This handout follows a nanobody binder against an endonuclease domain-containing protein from Microbacteriaceae.

Target sequence: MVRFRLRRLGIGVRCQVTIGGVGRVDFVIGDCLILEADGGTHDGDGRHRDRVRDATAMALGFVTLRFDTAQILHDWPLVEAAVLAALDRGLHLSV

Starting binder sequence: QVQLQESGGGLVQPGGSLRLSCAASGTDFSINLVGWYRQAPGKERELVASIGIRIKPIYAESVEGRFTISRDNVKNTLYLQMNSLKPEDTAMYYCRDLDTGSWGQGTQVTVSS

Both the structures and the binding changes here are computed, the latter by a model that scores predicted interfaces; nothing has been measured, and whether any of these designs really binds is unknown. Residues are numbered sequentially along each chain, not by an antibody scheme.

What consequence does L33->F/G52->P have for the binding of the binder to the target?

Prediction: binding becomes weaker. The starting binder stays as the baseline. Binder L33, in CDR1, rests on target L84 and A85; F33 keeps only L84. Binder G52, in CDR2, hardly meets target D88, while P52 sits against it. Nearby, R54 gains a salt bridge with D88 but comes close to R89, which has the same charge. I55 loses its contact with L87, and I58 loses L9. A likely reason is that the larger aromatic ring fits this small greasy patch less well than leucine, though the pair doesn't show which replacement costs more.

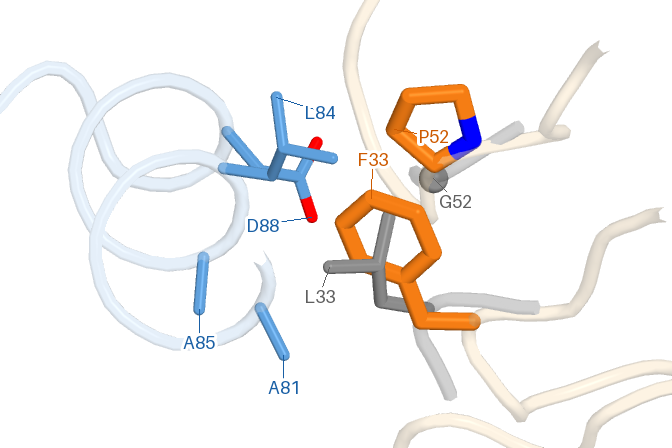
Binder replacements L33->F and G52->P near target residues A81, L84, A85 and D88, with the old side chains in gray, the new ones in orange and the target's residues in blue. Only one of the repeated predictions is pictured each time, with dashes for its possible hydrogen bonds; a bond that most other predictions lack is treated as absent in the text.

After the I55->G/L98->M replacements, does binding to the target go down?

Prediction: no, it goes up, and both replacements join the baseline. Binder I55, in CDR2, rests on target L87 and D88, and its backbone hydrogen-bonds to D88. G55 gives up the side-chain contacts, keeps that bond and adds a second one, backbone to backbone, with D88. In CDR3, M98 touches A81 just as L98 does. L33 now reaches A81 too, while R54 no longer rests on D88 and I58 no longer touches L9. Perhaps glycine, having no side chain, lets the loop's backbone come closer to D88. The gain still belongs to the pair, not to either replacement alone.

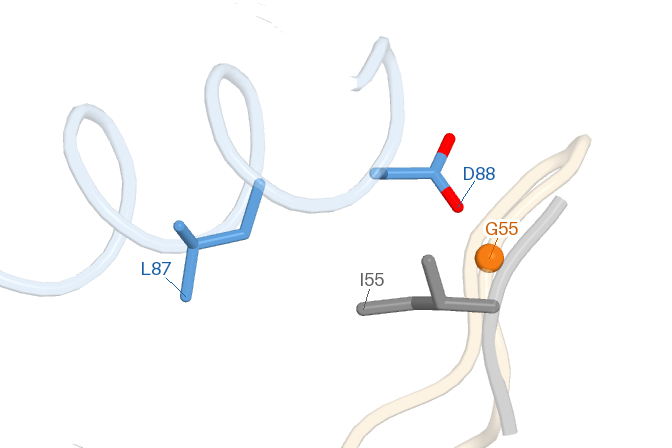
The I55->G replacement in the binder, beside target residues L87 and D88.

What does I53->V/D99->T do to the binder's affinity for the target?

Prediction: it raises it, and the baseline now carries V53 and T99 as well as G55 and M98. Binder residue 53, in CDR2, hydrogen-bonds to target D88 through its backbone, and it does so as isoleucine or as valine. Binder residue 99, in CDR3, has no steady contact with the target before or after. The listed contacts therefore don't explain the improvement, and the pair can't say which replacement brings it.

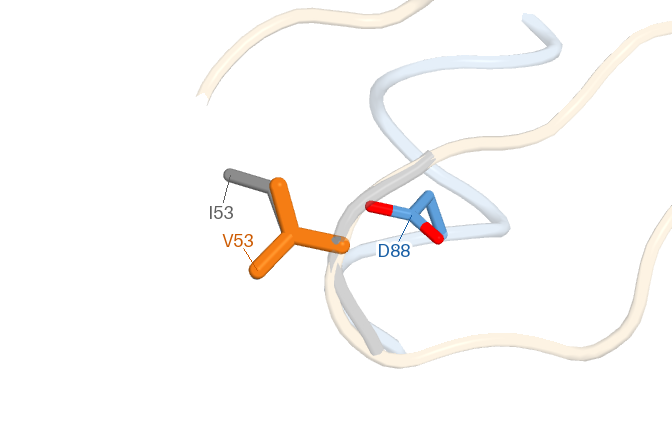
The I53->V replacement in the binder, beside target residue D88.

What consequence does L33->A/V53->S have for the binding of the binder to the target?

Prediction: binding becomes much weaker, and the baseline is unchanged. In the baseline, L33 rests on target A81, L84 and A85, and the backbone of V53 bonds to D88. The model can't place A33 or S53 with confidence, so their new contacts can't be read. One plausible cause is that alanine is much smaller than leucine and covers less of the greasy patch. The part played by S53 stays open.

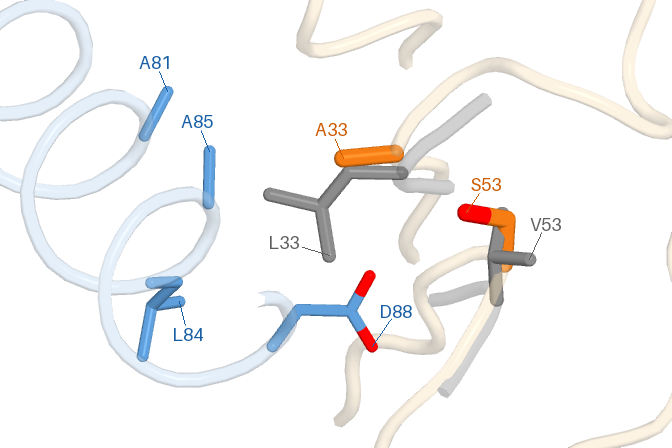
Binder replacements L33->A and V53->S, with target residues A81, L84, A85 and D88.

After the G52->K/Y59->M replacements, does binding to the target go down?

Prediction: yes, it goes down a lot, so the baseline stays. Both positions are in CDR2. G52 hardly meets target D88, whereas K52 rests against it. Y59 only grazes R8 and L9, and M59 does the same. Elsewhere, binder E46 gains a salt bridge with target R8, but G55 loses its backbone-to-backbone bond with D88. An attractive charge pairing is thus not enough to rescue the variant. Possibly the long lysine disturbs the neighboring loop, though M59 may share the blame.

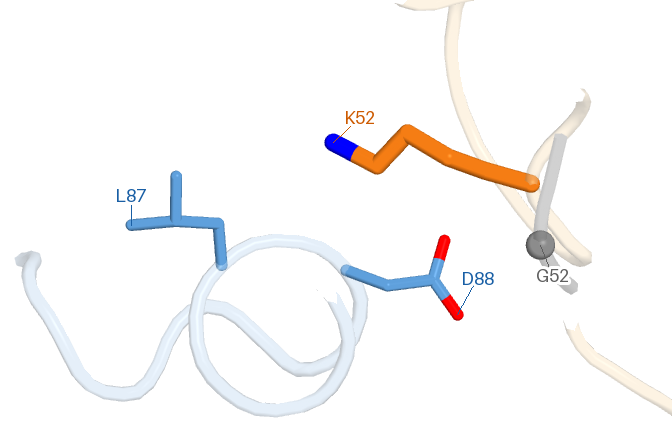
The G52->K replacement in the binder, near target residues L87 and D88.

What does I58->N/M98->S do to the binder's affinity for the target?

Prediction: it lowers it sharply, and the baseline holds. I58, in CDR2, rests on target L84, and M98, in CDR3, rests on A81. Neither N58 nor S98 gets a reliable position in the model. Both replacements put a smaller, polar side chain where a greasy one faces a greasy target residue, which probably weakens the match. The two effects can't be separated here.

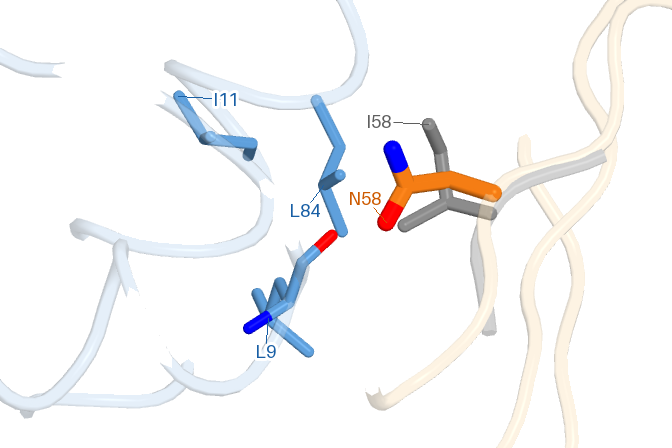
The I58->N replacement in the binder, with target residues L9, I11 and L84.

What consequence does S50->K/I58->V have for the binding of the binder to the target?

Prediction: binding becomes much weaker, and the baseline is kept. S50, in CDR2, lies at the edge of contact with target L84, the same residue that I58 rests on. The positions of K50 and V58 are both uncertain. Lysine brings length and a positive charge next to a greasy leucine, a likely poor match. Valine stays greasy but is smaller than isoleucine, so it may also cost something.

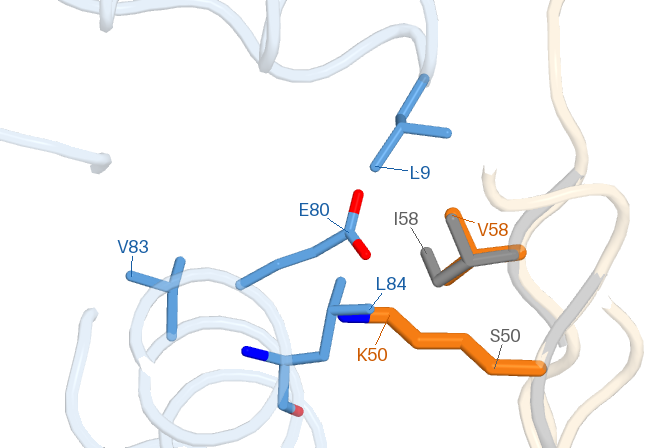
Binder replacements S50->K and I58->V, laid onto the earlier design's pose near target residues L9, E80, V83 and L84.

After the R54->Y/M98->Y replacements, does binding to the target go down?

Prediction: yes, by a large margin, so the baseline remains. Y54, in CDR2, keeps the backbone bond to target D88 and also rests on D88 and R89. Y98, in CDR3, touches A81 as M98 does, and adds L84. Binder L47 gains L84 as well. Against this, L33 loses A81, and R96 loses both its side-chain hydrogen bond to the backbone of P77 and its contact with that residue. Perhaps the bulky rings push these neighbors out of place; more contact at the replaced positions doesn't mean a better interface.

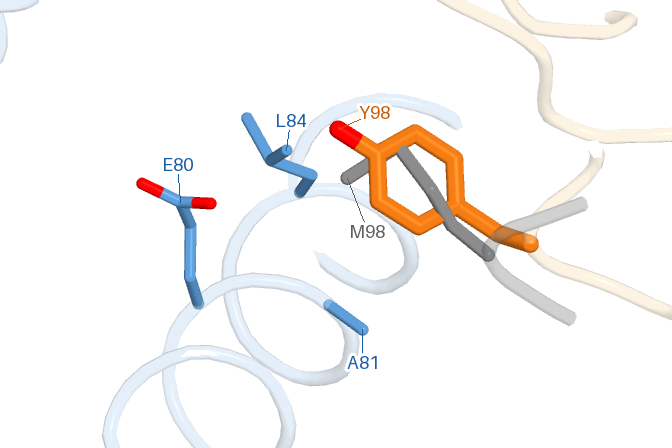
The M98->Y replacement in the binder, near target residues E80, A81 and L84.

What does L33->E/V53->N do to the binder's affinity for the target?

Prediction: it lowers it strongly, and the baseline doesn't change. L33 is the CDR1 residue resting on target A81, L84 and A85; V53, in CDR2, bonds to D88 through its backbone. The model is unsure where E33 and N53 go. Glutamate puts a negative charge against a greasy patch, which is the likelier problem, but N53 can't be cleared.

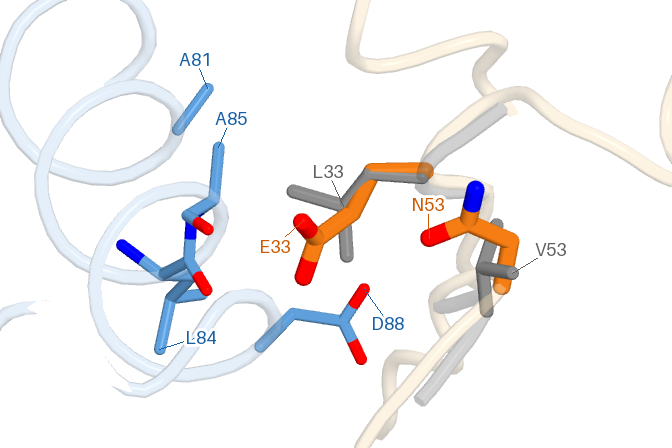
Binder replacements L33->E and V53->N, laid onto the earlier design's pose beside target residues A81, L84, A85 and D88.

What consequence does G52->V/G55->A have for the binding of the binder to the target?

Prediction: binding becomes weaker, and the baseline stands. Both glycines are in CDR2. V52 rests on target D88, which G52 hardly meets. A55 keeps one backbone bond to D88 but loses the backbone-to-backbone one. There are gains: E46 forms a salt bridge with target R8, and R54 rests on D88, though near the like-charged R89. L33, however, loses L84. It seems that even alanine's small side chain may be too much at position 55, but V52 changes at the same time.

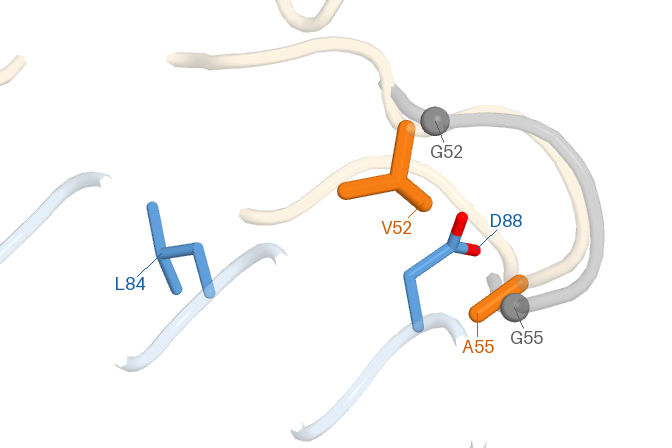
Binder replacements G52->V and G55->A, near target residues L84 and D88.

After the L33->Q/G52->A replacements, does binding to the target go down?

Prediction: yes, it goes down, and the baseline stays. Q33, in CDR1, still rests on target A81 and A85, and its side chain gains a hydrogen bond to the backbone of A81, but it loses L84. A52, in CDR2, now sits against D88, while G55 loses its backbone-to-backbone bond there. Glutamine is polar, so it probably suits this greasy patch less well than leucine, even with a new hydrogen bond.

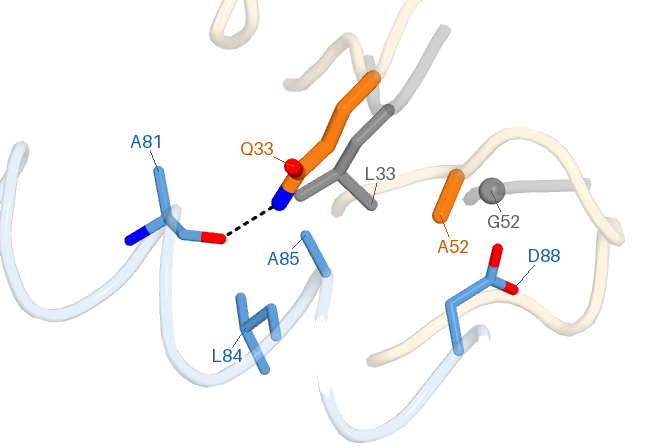
Binder replacements L33->Q and G52->A, with target residues A81, L84, A85 and D88.

What does S50->R/Y59->N do to the binder's affinity for the target?

Prediction: it lowers it greatly, leaving the baseline as it is. In CDR2, S50 just reaches target L84, and Y59 just reaches R8 and L9. No dependable position emerges for R50 or N59. A large, charged arginine beside greasy L84 is a probable source of trouble. N59 is smaller than tyrosine and may add to the loss.

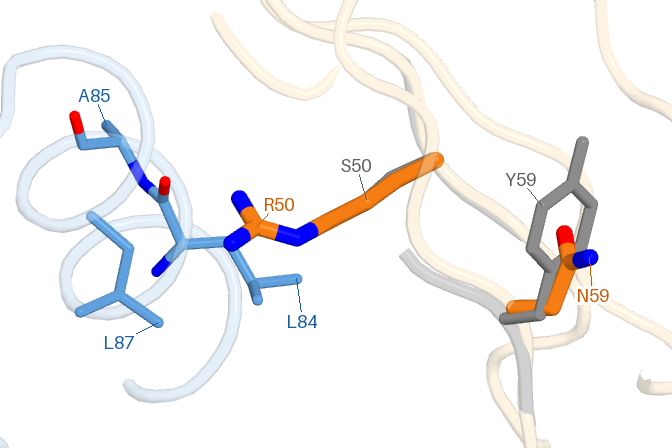
Binder replacements S50->R and Y59->N, laid onto the earlier design's pose near target residues L84, A85 and L87.

What consequence does S50->V/R96->P have for the binding of the binder to the target?

Prediction: binding becomes much weaker, and the baseline is retained. V50, in CDR2, makes fuller contact with target L84 than S50 does. In CDR3, R96 rests on P77 and its side chain hydrogen-bonds to the backbone of P77; P96 has no steady contact at all. M98 gains P77, but framework residue W103 loses it. Proline's side chain can't form the hydrogen bond that arginine makes, which may explain much of the loss.

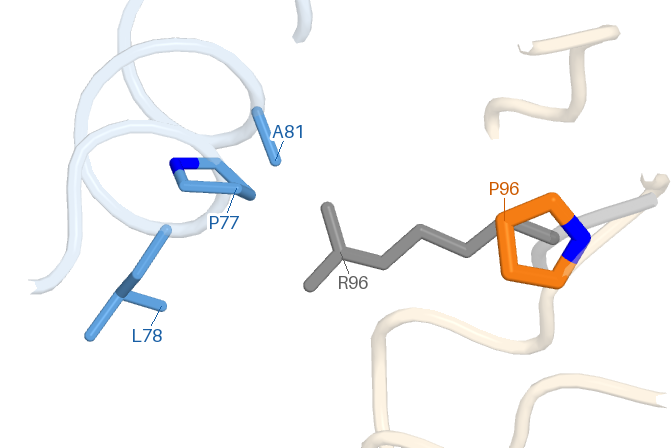
The R96->P replacement in the binder, near target residues P77, L78 and A81.

After the L33->I/R96->H replacements, does binding to the target go down?

Prediction: yes, it goes down, so the baseline is untouched. I33, in CDR1, rests on target A85 and D88 but leaves A81 and L84. H96, in CDR3, loses both the hydrogen bond to P77 and the contact with it. Three binder residues gain contacts: Y37 with E80, R54 with D88, and M98 with L84. These don't make up the difference. Histidine is shorter than arginine and may simply not reach P77, while isoleucine, although as greasy as leucine, has a different shape.

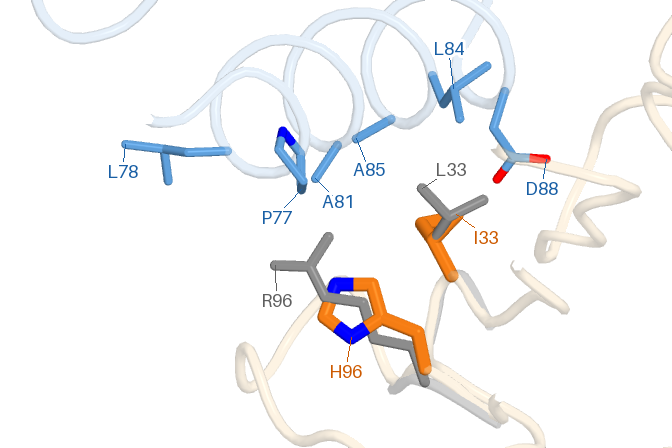
Binder replacements L33->I and R96->H, beside target residues P77, L78, A81, L84, A85 and D88.

What does S50->K/G52->A do to the binder's affinity for the target?

Prediction: it lowers it heavily, and the baseline is still the same. S50 lies close to target L84 and G52 close to D88, each with only slight contact. The model gives no trustworthy position for K50 or A52, so the contacts can't explain the result. The charge on lysine, next to greasy L84, is again a reasonable suspect.

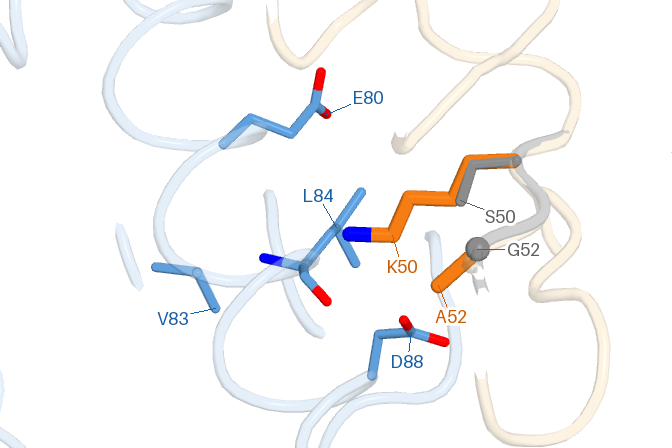
Binder replacements S50->K and G52->A, laid onto the earlier design's pose near target residues E80, V83, L84 and D88.

What consequence does G55->I/M98->L have for the binding of the binder to the target?

Prediction: binding becomes weaker, and the baseline is kept. This variant restores the starting residues at both positions while V53 and T99 remain. I55 regains its contacts with target L87 and D88 but loses the backbone-to-backbone bond with D88. L98 still rests on A81. R54 gains D88 and I58 gains L9, whereas L33 loses A81 and W103 loses P77. The result agrees with the earlier gain from G55 and M98 together, and again doesn't separate them. Perhaps isoleucine's bulk keeps the loop from its closest approach to D88.

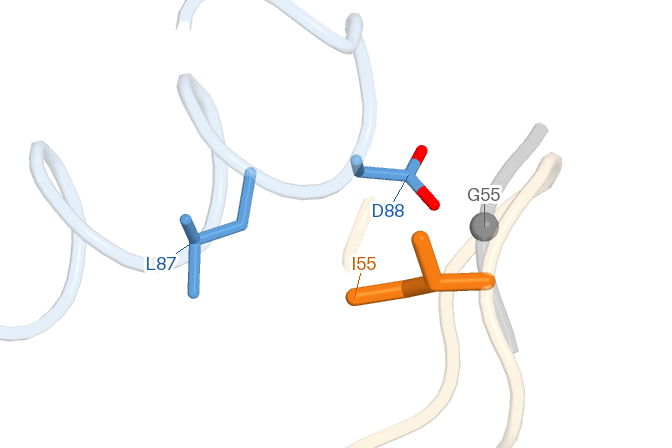
The G55->I replacement in the binder, beside target residues L87 and D88.

The best design overall is therefore the baseline with I53->V, I55->G, L98->M and D99->T, predicted to bind far better than the starting binder.

Final binder sequence: QVQLQESGGGLVQPGGSLRLSCAASGTDFSINLVGWYRQAPGKERELVASIGVRGKPIYAESVEGRFTISRDNVKNTLYLQMNSLKPEDTAMYYCRDMTTGSWGQGTQVTVSS

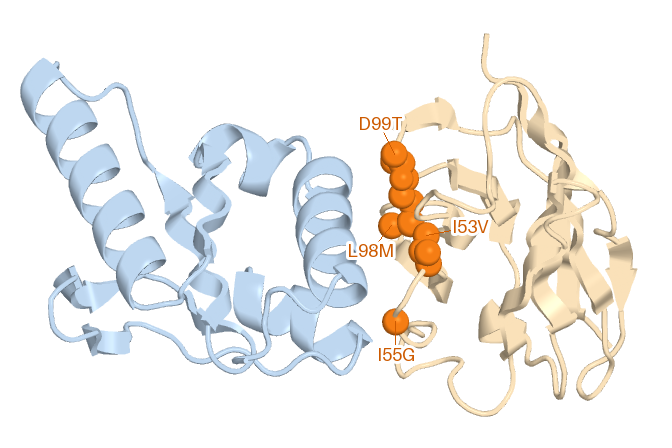
The whole final complex, with the target in pale blue, the binder in pale orange and the side chains that differ from the start as orange spheres.

What does this target want from a binder? The predictions favor a greasy center. Leucine at binder position 33 covers target A81, L84 and A85, and every variant that replaces it, with F, A, E, Q or I, is predicted to be weaker. I58 against L84 and M98 against A81 follow the same idea: use greasy side chains of the right size, and avoid polar, charged or oversized ones.

Around D88, the predictions favor a CDR2 loop that bonds through its backbone, at V53, R54 and G55. Glycine does best at 55. Position 52 also seems to prefer glycine, since P, K, V and A all appear in weaker variants even though several gain contact with D88. At position 50, small serine looks safest; K, R and V all come with large predicted losses.

At the P77 end, the predictions favor arginine at 96, whose side chain hydrogen-bonds to the target's backbone; P and H both lose that bond. Framework residues complete the interface: E44 pairs with R5, Y37 bonds to E80, L47 rests on L9 and E80, E61 holds R8, and W103 rests on P77. None of these five is replaced here, so keeping them is sensible but untested.

Every variant changes two positions at once, so these lessons are strongest where several variants agree, as at 33, 50 and 52, and weaker elsewhere. New contacts alone are a poor guide: several weaker variants gain some, while losing others that the baseline holds.